Biochemist: The target is an M10 family metallopeptidase C-terminal domain-containing protein from an unclassified Nostoc, or perhaps one domain of it: MANIIGTNGNDTLVGGNGNDTFAFSSYNDGVNSINDFNATNDLIQVSAFGFGGALSTPSLQKSQFTIGTSATTTAQRFIYDNITGALYYDQDGNTGAFTQVKFAQLSAGLSLTNNNFVVV

The starting nanobody, numbered sequentially, is: QVKLQESGGGLVQPGESLTLSCAVSVRISSIRLSGWYRQAPGKQREMVASIFDDGTTFYLDSVKGRFTVSRDNTKNTVKLQMNSLKPEDTAIYYCNAWDLINGEAYDYWGQGTQVTVSS

Predicted starting complex, target first:
Amino acid sequence: MANIIGTNGNDTLVGGNGNDTFAFSSYNDGVNSINDFNATNDLIQVSAFGFGGALSTPSLQKSQFTIGTSATTTAQRFIYDNITGALYYDQDGNTGAFTQVKFAQLSAGLSLTNNNFVVV
Amino acid sequence: QVKLQESGGGLVQPGESLTLSCAVSVRISSIRLSGWYRQAPGKQREMVASIFDDGTTFYLDSVKGRFTVSRDNTKNTVKLQMNSLKPEDTAIYYCNAWDLINGEAYDYWGQGTQVTVSS
């Protein structure tokens, strides 16, 4: 198990074996790639303060996550494109005041859900 | 089902210390994330301190340097040492345990313990 902190810029983060946590303090610091993310055991940790958006803690609500290319509701915050592997954050969902921002690149085809997110 | 029981809350003067303790009904070493949340009247519940199973800790910015979270795997407890308490720390404090098992998140809460820091 490892706690890996995302960096400024476009770096590759490696967790290795075990139950890994990839921590992000904000979504505006470039795109970190995670090539070995395991949706069964691994976590994406996000800062409630740094991300905003009224995220539920510690558990991300199902309504705040979607698989797709963009938010389709006002509650959605994290968007995983399972075709490309891109992970986006949208601070206001589909209300249009904020444009979604890619902050991480995962593998395509992961069974990612809201349960892979922990908010601290 | 995991059960959590908080203790150690009370009324104190500014600048004093309290230790909160949380008894956990299962081995704490098998729980991915545990910690403390607080809710003041009229406010949203907020994370105060969290500790992962590898010992990594996270703190609310306003409590950094004053509060310390720890766990005792032998006694199955999670503790919060609160030093230099301020009136703004007044809230109900909740113990939390969180785990991810086969892709499913499990989220457990205690009943809460009141901490009051008088002016």
């Amino acid at each position: 198990m490892a706690n890996i902190i995302g960096t400024n810029g476009n770096d590759t983060l490696v967790g290795g074996n075990g139950n890994d946590t990839f921590a992000f303090s904000s979504y505006n610091d470039g795109v970190n790639s995670i090539n070995d993310f395991n949706a069964t055991n691994d976590l994406i940790q996000v800062s409630a303060f740094g991300f905003g958006g009224a995220l539920s803690t510690p558990s991300l609500q199902k309504s705040q996550f979607t698989i797709g290319t963009s938010a389709t509701t006002t509650a959605q915050r994290f968007i995983y494109d399972n075709i490309t592997g891109a992970l986006y954050y949208d601070q206001d969902g589909n209300t249009g005041a904020f444009t979604q921002v890619k902050f991480a690149q995962l593998s395509a085809g992961l069974s990612l859900t809201n349960n892979n997110f922990v908010v601290v | 089902q995991v059960k959590l029981q908080e203790s150690g809350g009370g009324l104190v003067q500014p600048g004093e210390s309290l230790t909160l303790s949380c008894a956990v009904s299962v081995r704490i070493s098998s729980i991915r994330l545990s910690g403390w949340y607080r809710q003041a009247p009229g406010k949203q519940r907020e994370m105060v301190a969290s500790i992962f199973d590898d010992g990594t800790t996270f703190y609310l910015d306003s409590v950094k340097g004053r509060f310390t979270v720890s766990r005792d795997n032998t006694k199955n407890t999670v503790k919060l040492q609160m030093n230099s308490l301020k009136p703004e720390d007044t809230a109900i404090y909740y113990c939390n345990a969180w785990d991810l098992i086969n892709g499913e998140a499990y989220d457990y809460w205690g009943q809460g313990t009141q901490v009051t820091v008088s002016s």

Where does it sit?

Structural biologist: Across target strands bearing Thr21, Leu43, Gln45 and Val120, the loops around Asn41 and Pro58, and helical Asn115. All three CDRs and some framework take part. Structures and outcomes alike are computational, coming from predictions rather than assays.

Biochemist: Is the first candidate, D54I in CDR2 with A105Y in CDR3, favourable or unfavourable for binding?

Structural biologist: Strongly unfavourable, by prediction. In the baseline, our best design so far, Asp54 grazes target Asn3 and Ala105 rests against target Asn115. The candidate has no reliable binding pose. Tyrosine may be too big for alanine's spot, but either replacement could be responsible.

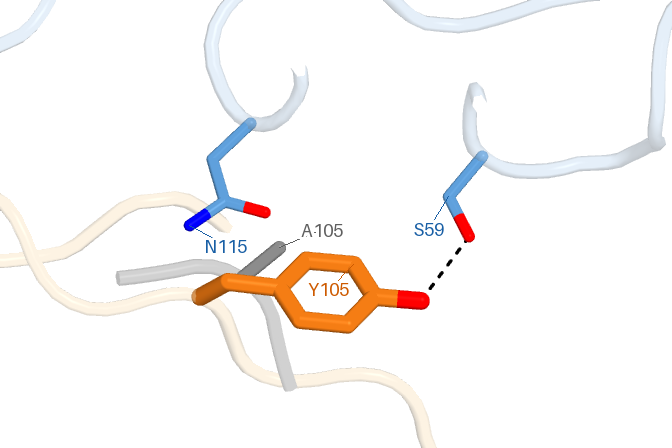
A105Y beside target Ser59 and Asn115, with the old side chain gray, the new one orange and target residues blue. In every panel, a dashed line is a polar contact in that particular model; only those that persist from model to model count as bonds in the text.

Biochemist: Might E104D, in CDR3, be expected to bind more poorly?

Structural biologist: No; predicted binding is similar, so the baseline stays. Either acid only brushes target Asn115, and shortening such a peripheral side chain while keeping its charge seems to matter little.

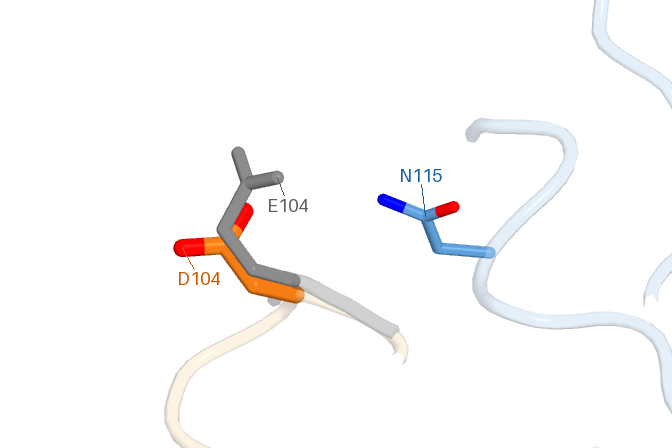
E104D near target Asn115.

Biochemist: Is R32Y in CDR1 with A105R going to bind worse?

Structural biologist: Yes, far worse in the prediction. Arg32 lies against target Asn19 and Leu43, and hydrogen-bonds to Thr21 and the backbone of Asp20 and Asn41. Its long, flexible side chain suits those scattered polar partners. With it replaced and Ala105 enlarged, no convincing pose emerges, and I can't apportion the blame.

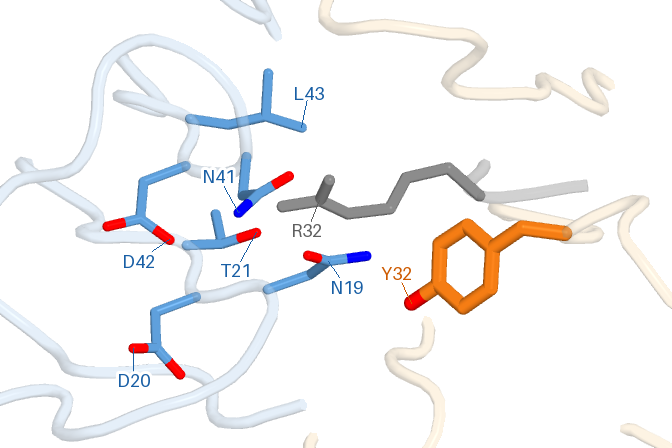
R32Y among target Asn19, Asp20, Thr21, Asn41 and Leu43.

Biochemist: How would you class F52L in CDR2 with A105S?

Structural biologist: Unfavourable for predicted binding. Phe52 covers target Thr21 and Gln45, and leucine may be a poor substitute for its flat ring. Serine adds a hydroxyl where Ala105 meets target Asn115. The candidate's pose is too uncertain to show what either does.

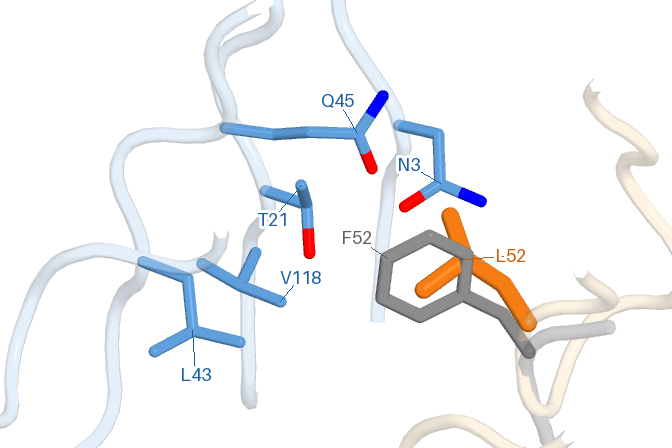
F52L near target Thr21, Gln45 and Val118.

Biochemist: Should we expect poorer binding from G103N, in CDR3?

Structural biologist: No; it should be similar, and glycine stays. Asn103 keeps glycine's backbone hydrogen bond to target Asn115 and adds one to the backbone of target Thr40. Both use the binder's main chain, so the new side chain apparently offers little.

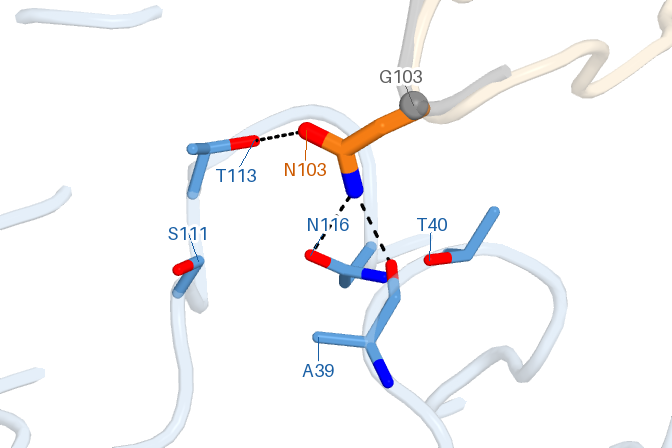
G103N near target Ala39, Thr40 and Asn116.

Biochemist: Does F58N, in CDR2, bind worse?

Structural biologist: No, it is predicted to bind better, and becomes the baseline. Phe58 leans on target Gln45 and Val120. Asparagine still reaches the valine but hydrogen-bonds to the glutamine. An amide plausibly suits this partly polar spot better than a ring that cannot make that bond.

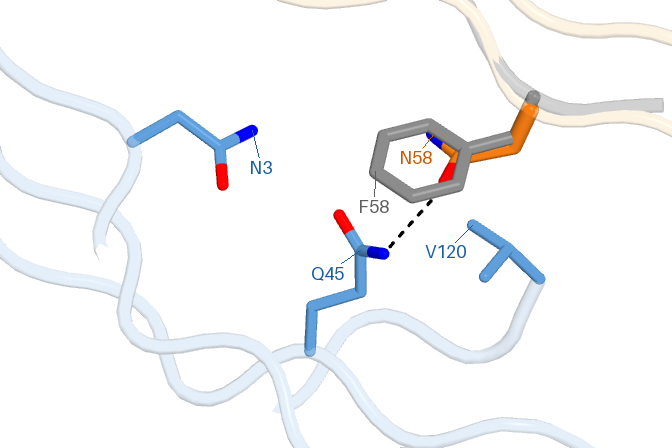
F58N beside target Gln45 and Val120.

Biochemist: Favourable or unfavourable: F52S with D54E?

Structural biologist: The prediction is unfavourable. Ser52 has no lasting contact where phenylalanine covers target Thr21 and Gln45, and Asn58 loses its bond to that glutamine. Glu54 reaches further than aspartate, hydrogen-bonding to the backbone of target Asn3, and framework Tyr37 gains a bond to target Thr57. I suspect the missing ring outweighs those gains, though the replacements aren't separated.

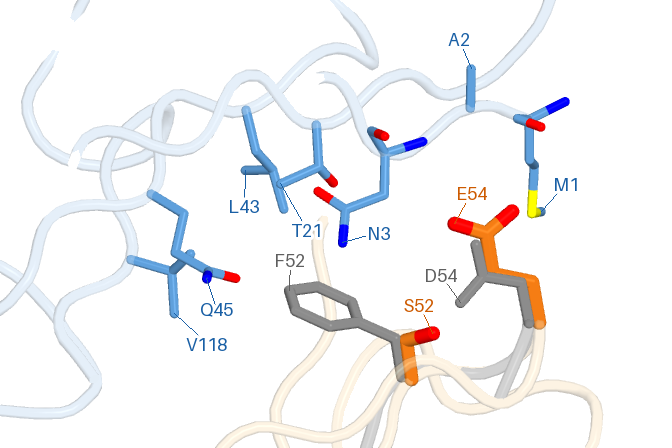
F52S and D54E near target Asn3, Thr21 and Gln45.

Biochemist: Might N96F with W98F, both in CDR3, weaken binding?

Structural biologist: No; predicted binding is far better, and both enter the baseline. Asn96 hardly reaches target Pro58, whereas Phe96 packs against it. Trp98 lies on target Leu43 and Pro58 and hydrogen-bonds to Ser59; Phe98 gives up that bond and sits against Leu43, Ser59 and Val118. The binder's Tyr37 also bonds to target Thr57. Two phenyl rings may cover this largely nonpolar patch more snugly, but the credit belongs to the pair.

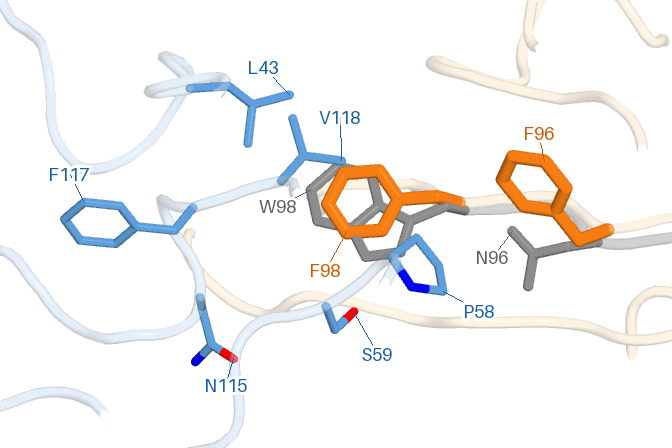
N96F and W98F by target Leu43, Pro58, Ser59 and Val118.

Biochemist: Is R32N with G103Y going to bind worse?

Structural biologist: Yes, the computed result is far worse, with no dependable pose. Asparagine is polar but probably too short to span arginine's partners. Tyrosine adds bulk at Gly103, whose backbone in this baseline bonds to both target Thr40 and Asn115. Either could contribute.

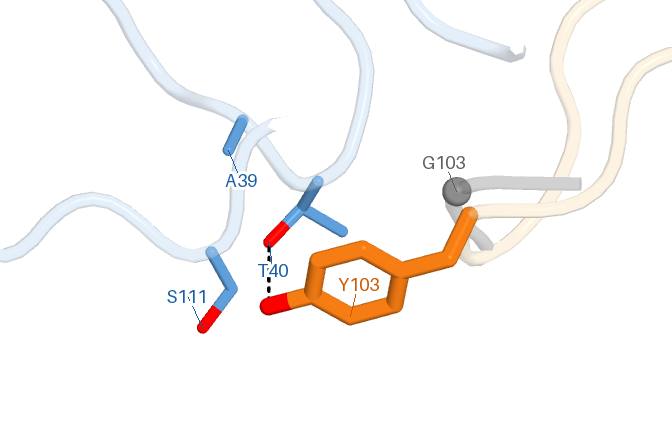
G103Y near target Ala39, Thr40 and Ser111.

Biochemist: Which way does R32V alone go?

Structural biologist: It is unfavourable for predicted binding. Valine just skims target Leu43, losing the packing on Asn19 and the hydrogen bonds to Asp20, Thr21 and Asn41. This isolates position 32, and suggests that a short, nonpolar side chain cannot do arginine's job.

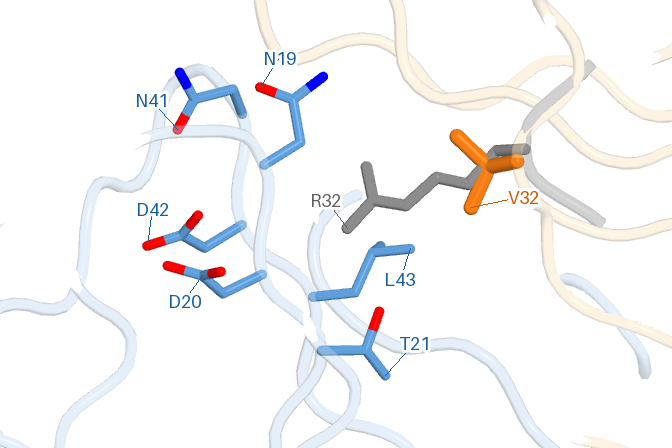
R32V facing target Asp20, Thr21, Asn41 and Leu43.

Biochemist: Would N102H in CDR3 with A105R be expected to bind more poorly?

Structural biologist: Yes, much poorer binding is expected, and no pose is trustworthy. Asn102 only grazes target Thr40, while Ala105 sits against target Asn115. Every candidate so far with a large residue at 105 fares badly, which suggests crowding, although each carries another replacement.

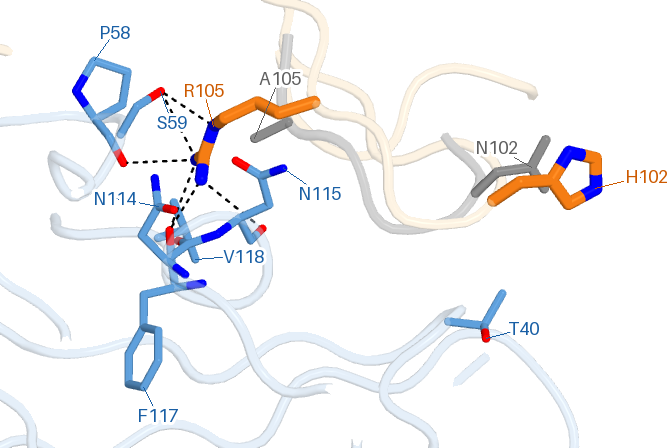
N102H and A105R near target Thr40, Ser59 and Asn115.

Biochemist: Does R32P with G103M bind worse?

Structural biologist: Yes, far worse by prediction, without a credible pose. Proline cannot supply arginine's hydrogen bonds and restricts the CDR1 backbone. Methionine may constrain the loop where Gly103 meets target Thr40 and Asn115. Their shares are unknown.

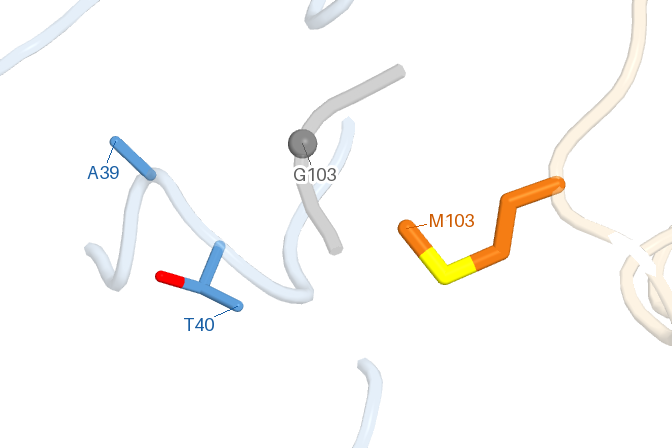
G103M near target Ala39 and Thr40, with the variant laid onto the baseline's pose.

Biochemist: And G103Y by itself, favourable or unfavourable?

Structural biologist: Unfavourable, in the prediction. Tyr103 keeps glycine's backbone bonds, packs against target Ala39 and Thr40, and adds a hydrogen bond to Thr40. The backbone of binder Asn102 also bonds to target Asn41. However, Glu104 loses a bond to target Asn115, and Asp107 comes off target Pro58. Perhaps the ring gains local contacts at the expense of the rest of CDR3. The drop is smaller than with R32N included, suggesting that replacement does harm too.

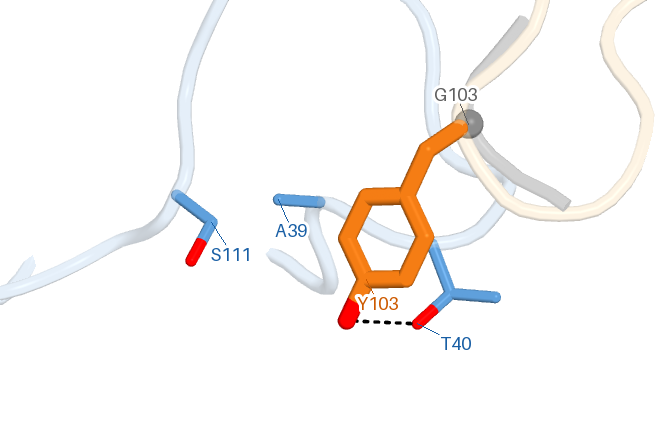
G103Y beside target Ala39 and Thr40.

Biochemist: Might D54S with A105S bind more poorly?

Structural biologist: No; it should bind better, and both are carried forward. Ser105 keeps alanine's packing on target Asn115 and adds side-chain and backbone hydrogen bonds to it, as suits a small polar residue beside an amide. Ser54, like aspartate, only brushes the target's N-terminus, while Phe52 gains contact with target Val118. The contacts point to Ser105, but it isn't isolated. It also appears in the poorer F52L candidate, so that loss may reflect the leucine or the earlier baseline.

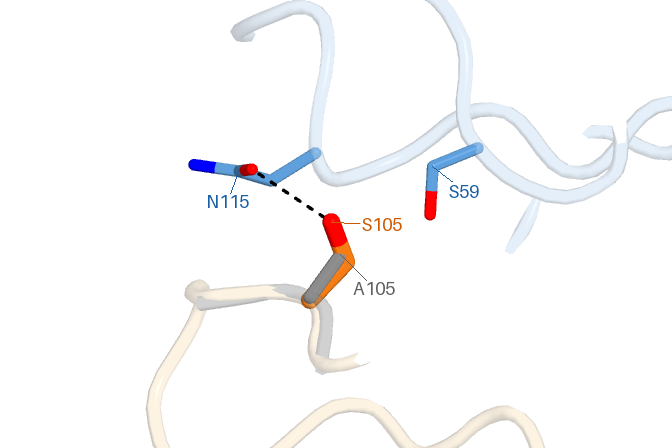
A105S near target Ser59 and Asn115.

Biochemist: Is R32Y with L33V, both in CDR1, going to bind worse?

Structural biologist: Yes, predicted binding is far worse. Yet Tyr32 is modelled with the same packing and hydrogen-bond partners as arginine. Position 33 exchanges faint contact with target Val118 and Val120 for faint contact with Leu43, and Ser105 loses its backbone bond to target Asn115. Arginine's charge may matter, but the contacts don't explain so large a drop.

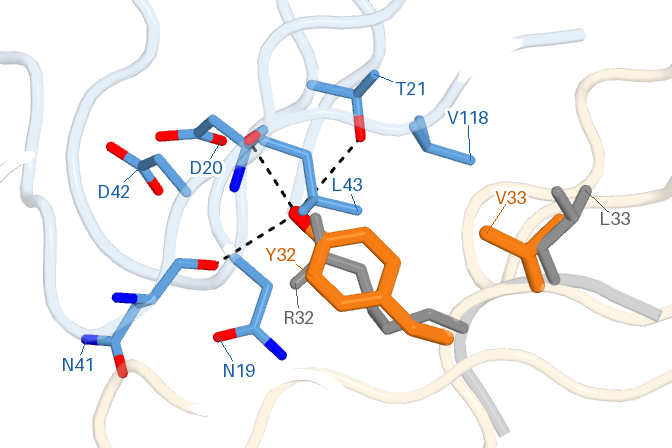
R32Y and L33V near target Asp20, Thr21, Leu43 and Val118.

Biochemist: How do you class L100I with G103L, both in CDR3?

Structural biologist: As unfavourable for predicted binding. Leu100 touches target Asn41, Leu43 and Asn115; isoleucine, branching nearer the backbone, keeps only Leu43. Leu103 rests on target Thr40 and still bonds to Asn115, but loses the backbone bond to Thr40. The binder's Asp107 gains packing and hydrogen bonding with target Ser59, apparently not enough to compensate. Either replacement may be costly.

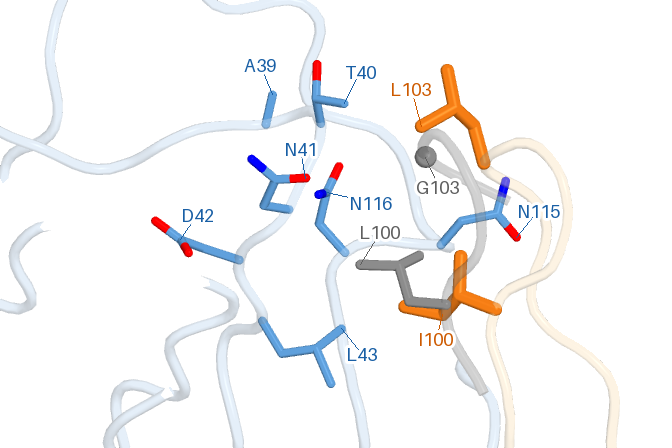
L100I and G103L among target Thr40, Asn41, Leu43 and Asn115.

Biochemist: Which design is best overall?

Structural biologist: The one carrying D54S, F58N, N96F, W98F and A105S. It has a confidently modelled interface and is predicted to bind far better than the start: QVKLQESGGGLVQPGESLTLSCAVSVRISSIRLSGWYRQAPGKQREMVASIFDSGTTNYLDSVKGRFTVSRDNTKNTVKLQMNSLKPEDTAIYYCFAFDLINGESYDYWGQGTQVTVSS

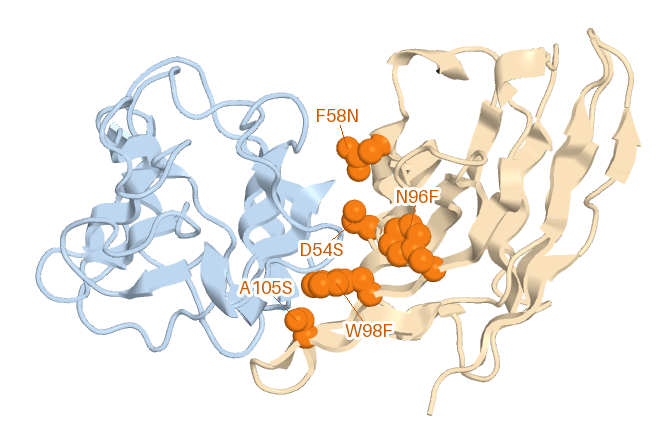
The final complex, with the target pale blue, the binder pale orange and side chains that differ from the start as orange spheres.

Biochemist: So what does this target want from a binder?

Structural biologist: The predictions favour a nonpolar centre with polar partners around it. The binder's Phe96, Phe98 and Leu100 cover the target's Leu43, Pro58 and Val118 patch, with framework Tyr37 and Trp109 also on Pro58 and Asp107 bonding to target Ser59. They favour arginine at 32, for target Asp20, Thr21 and Asn41, and phenylalanine at 52, over target Thr21 and Gln45.

Small polar residues do well elsewhere: serine at 105 against target Asn115, at least alongside Ser54, and asparagine at 58 by target Val120, although its bond to Gln45 is absent from the final model. Position 103 works through its backbone, so glycine suffices and asparagine is tolerated.

The predictions argue against replacing Arg32, shrinking Phe52, or putting bulky residues at 103 or 105, though much of that evidence comes from paired replacements. Extra contacts at one position don't ensure better predicted binding when others are lost nearby.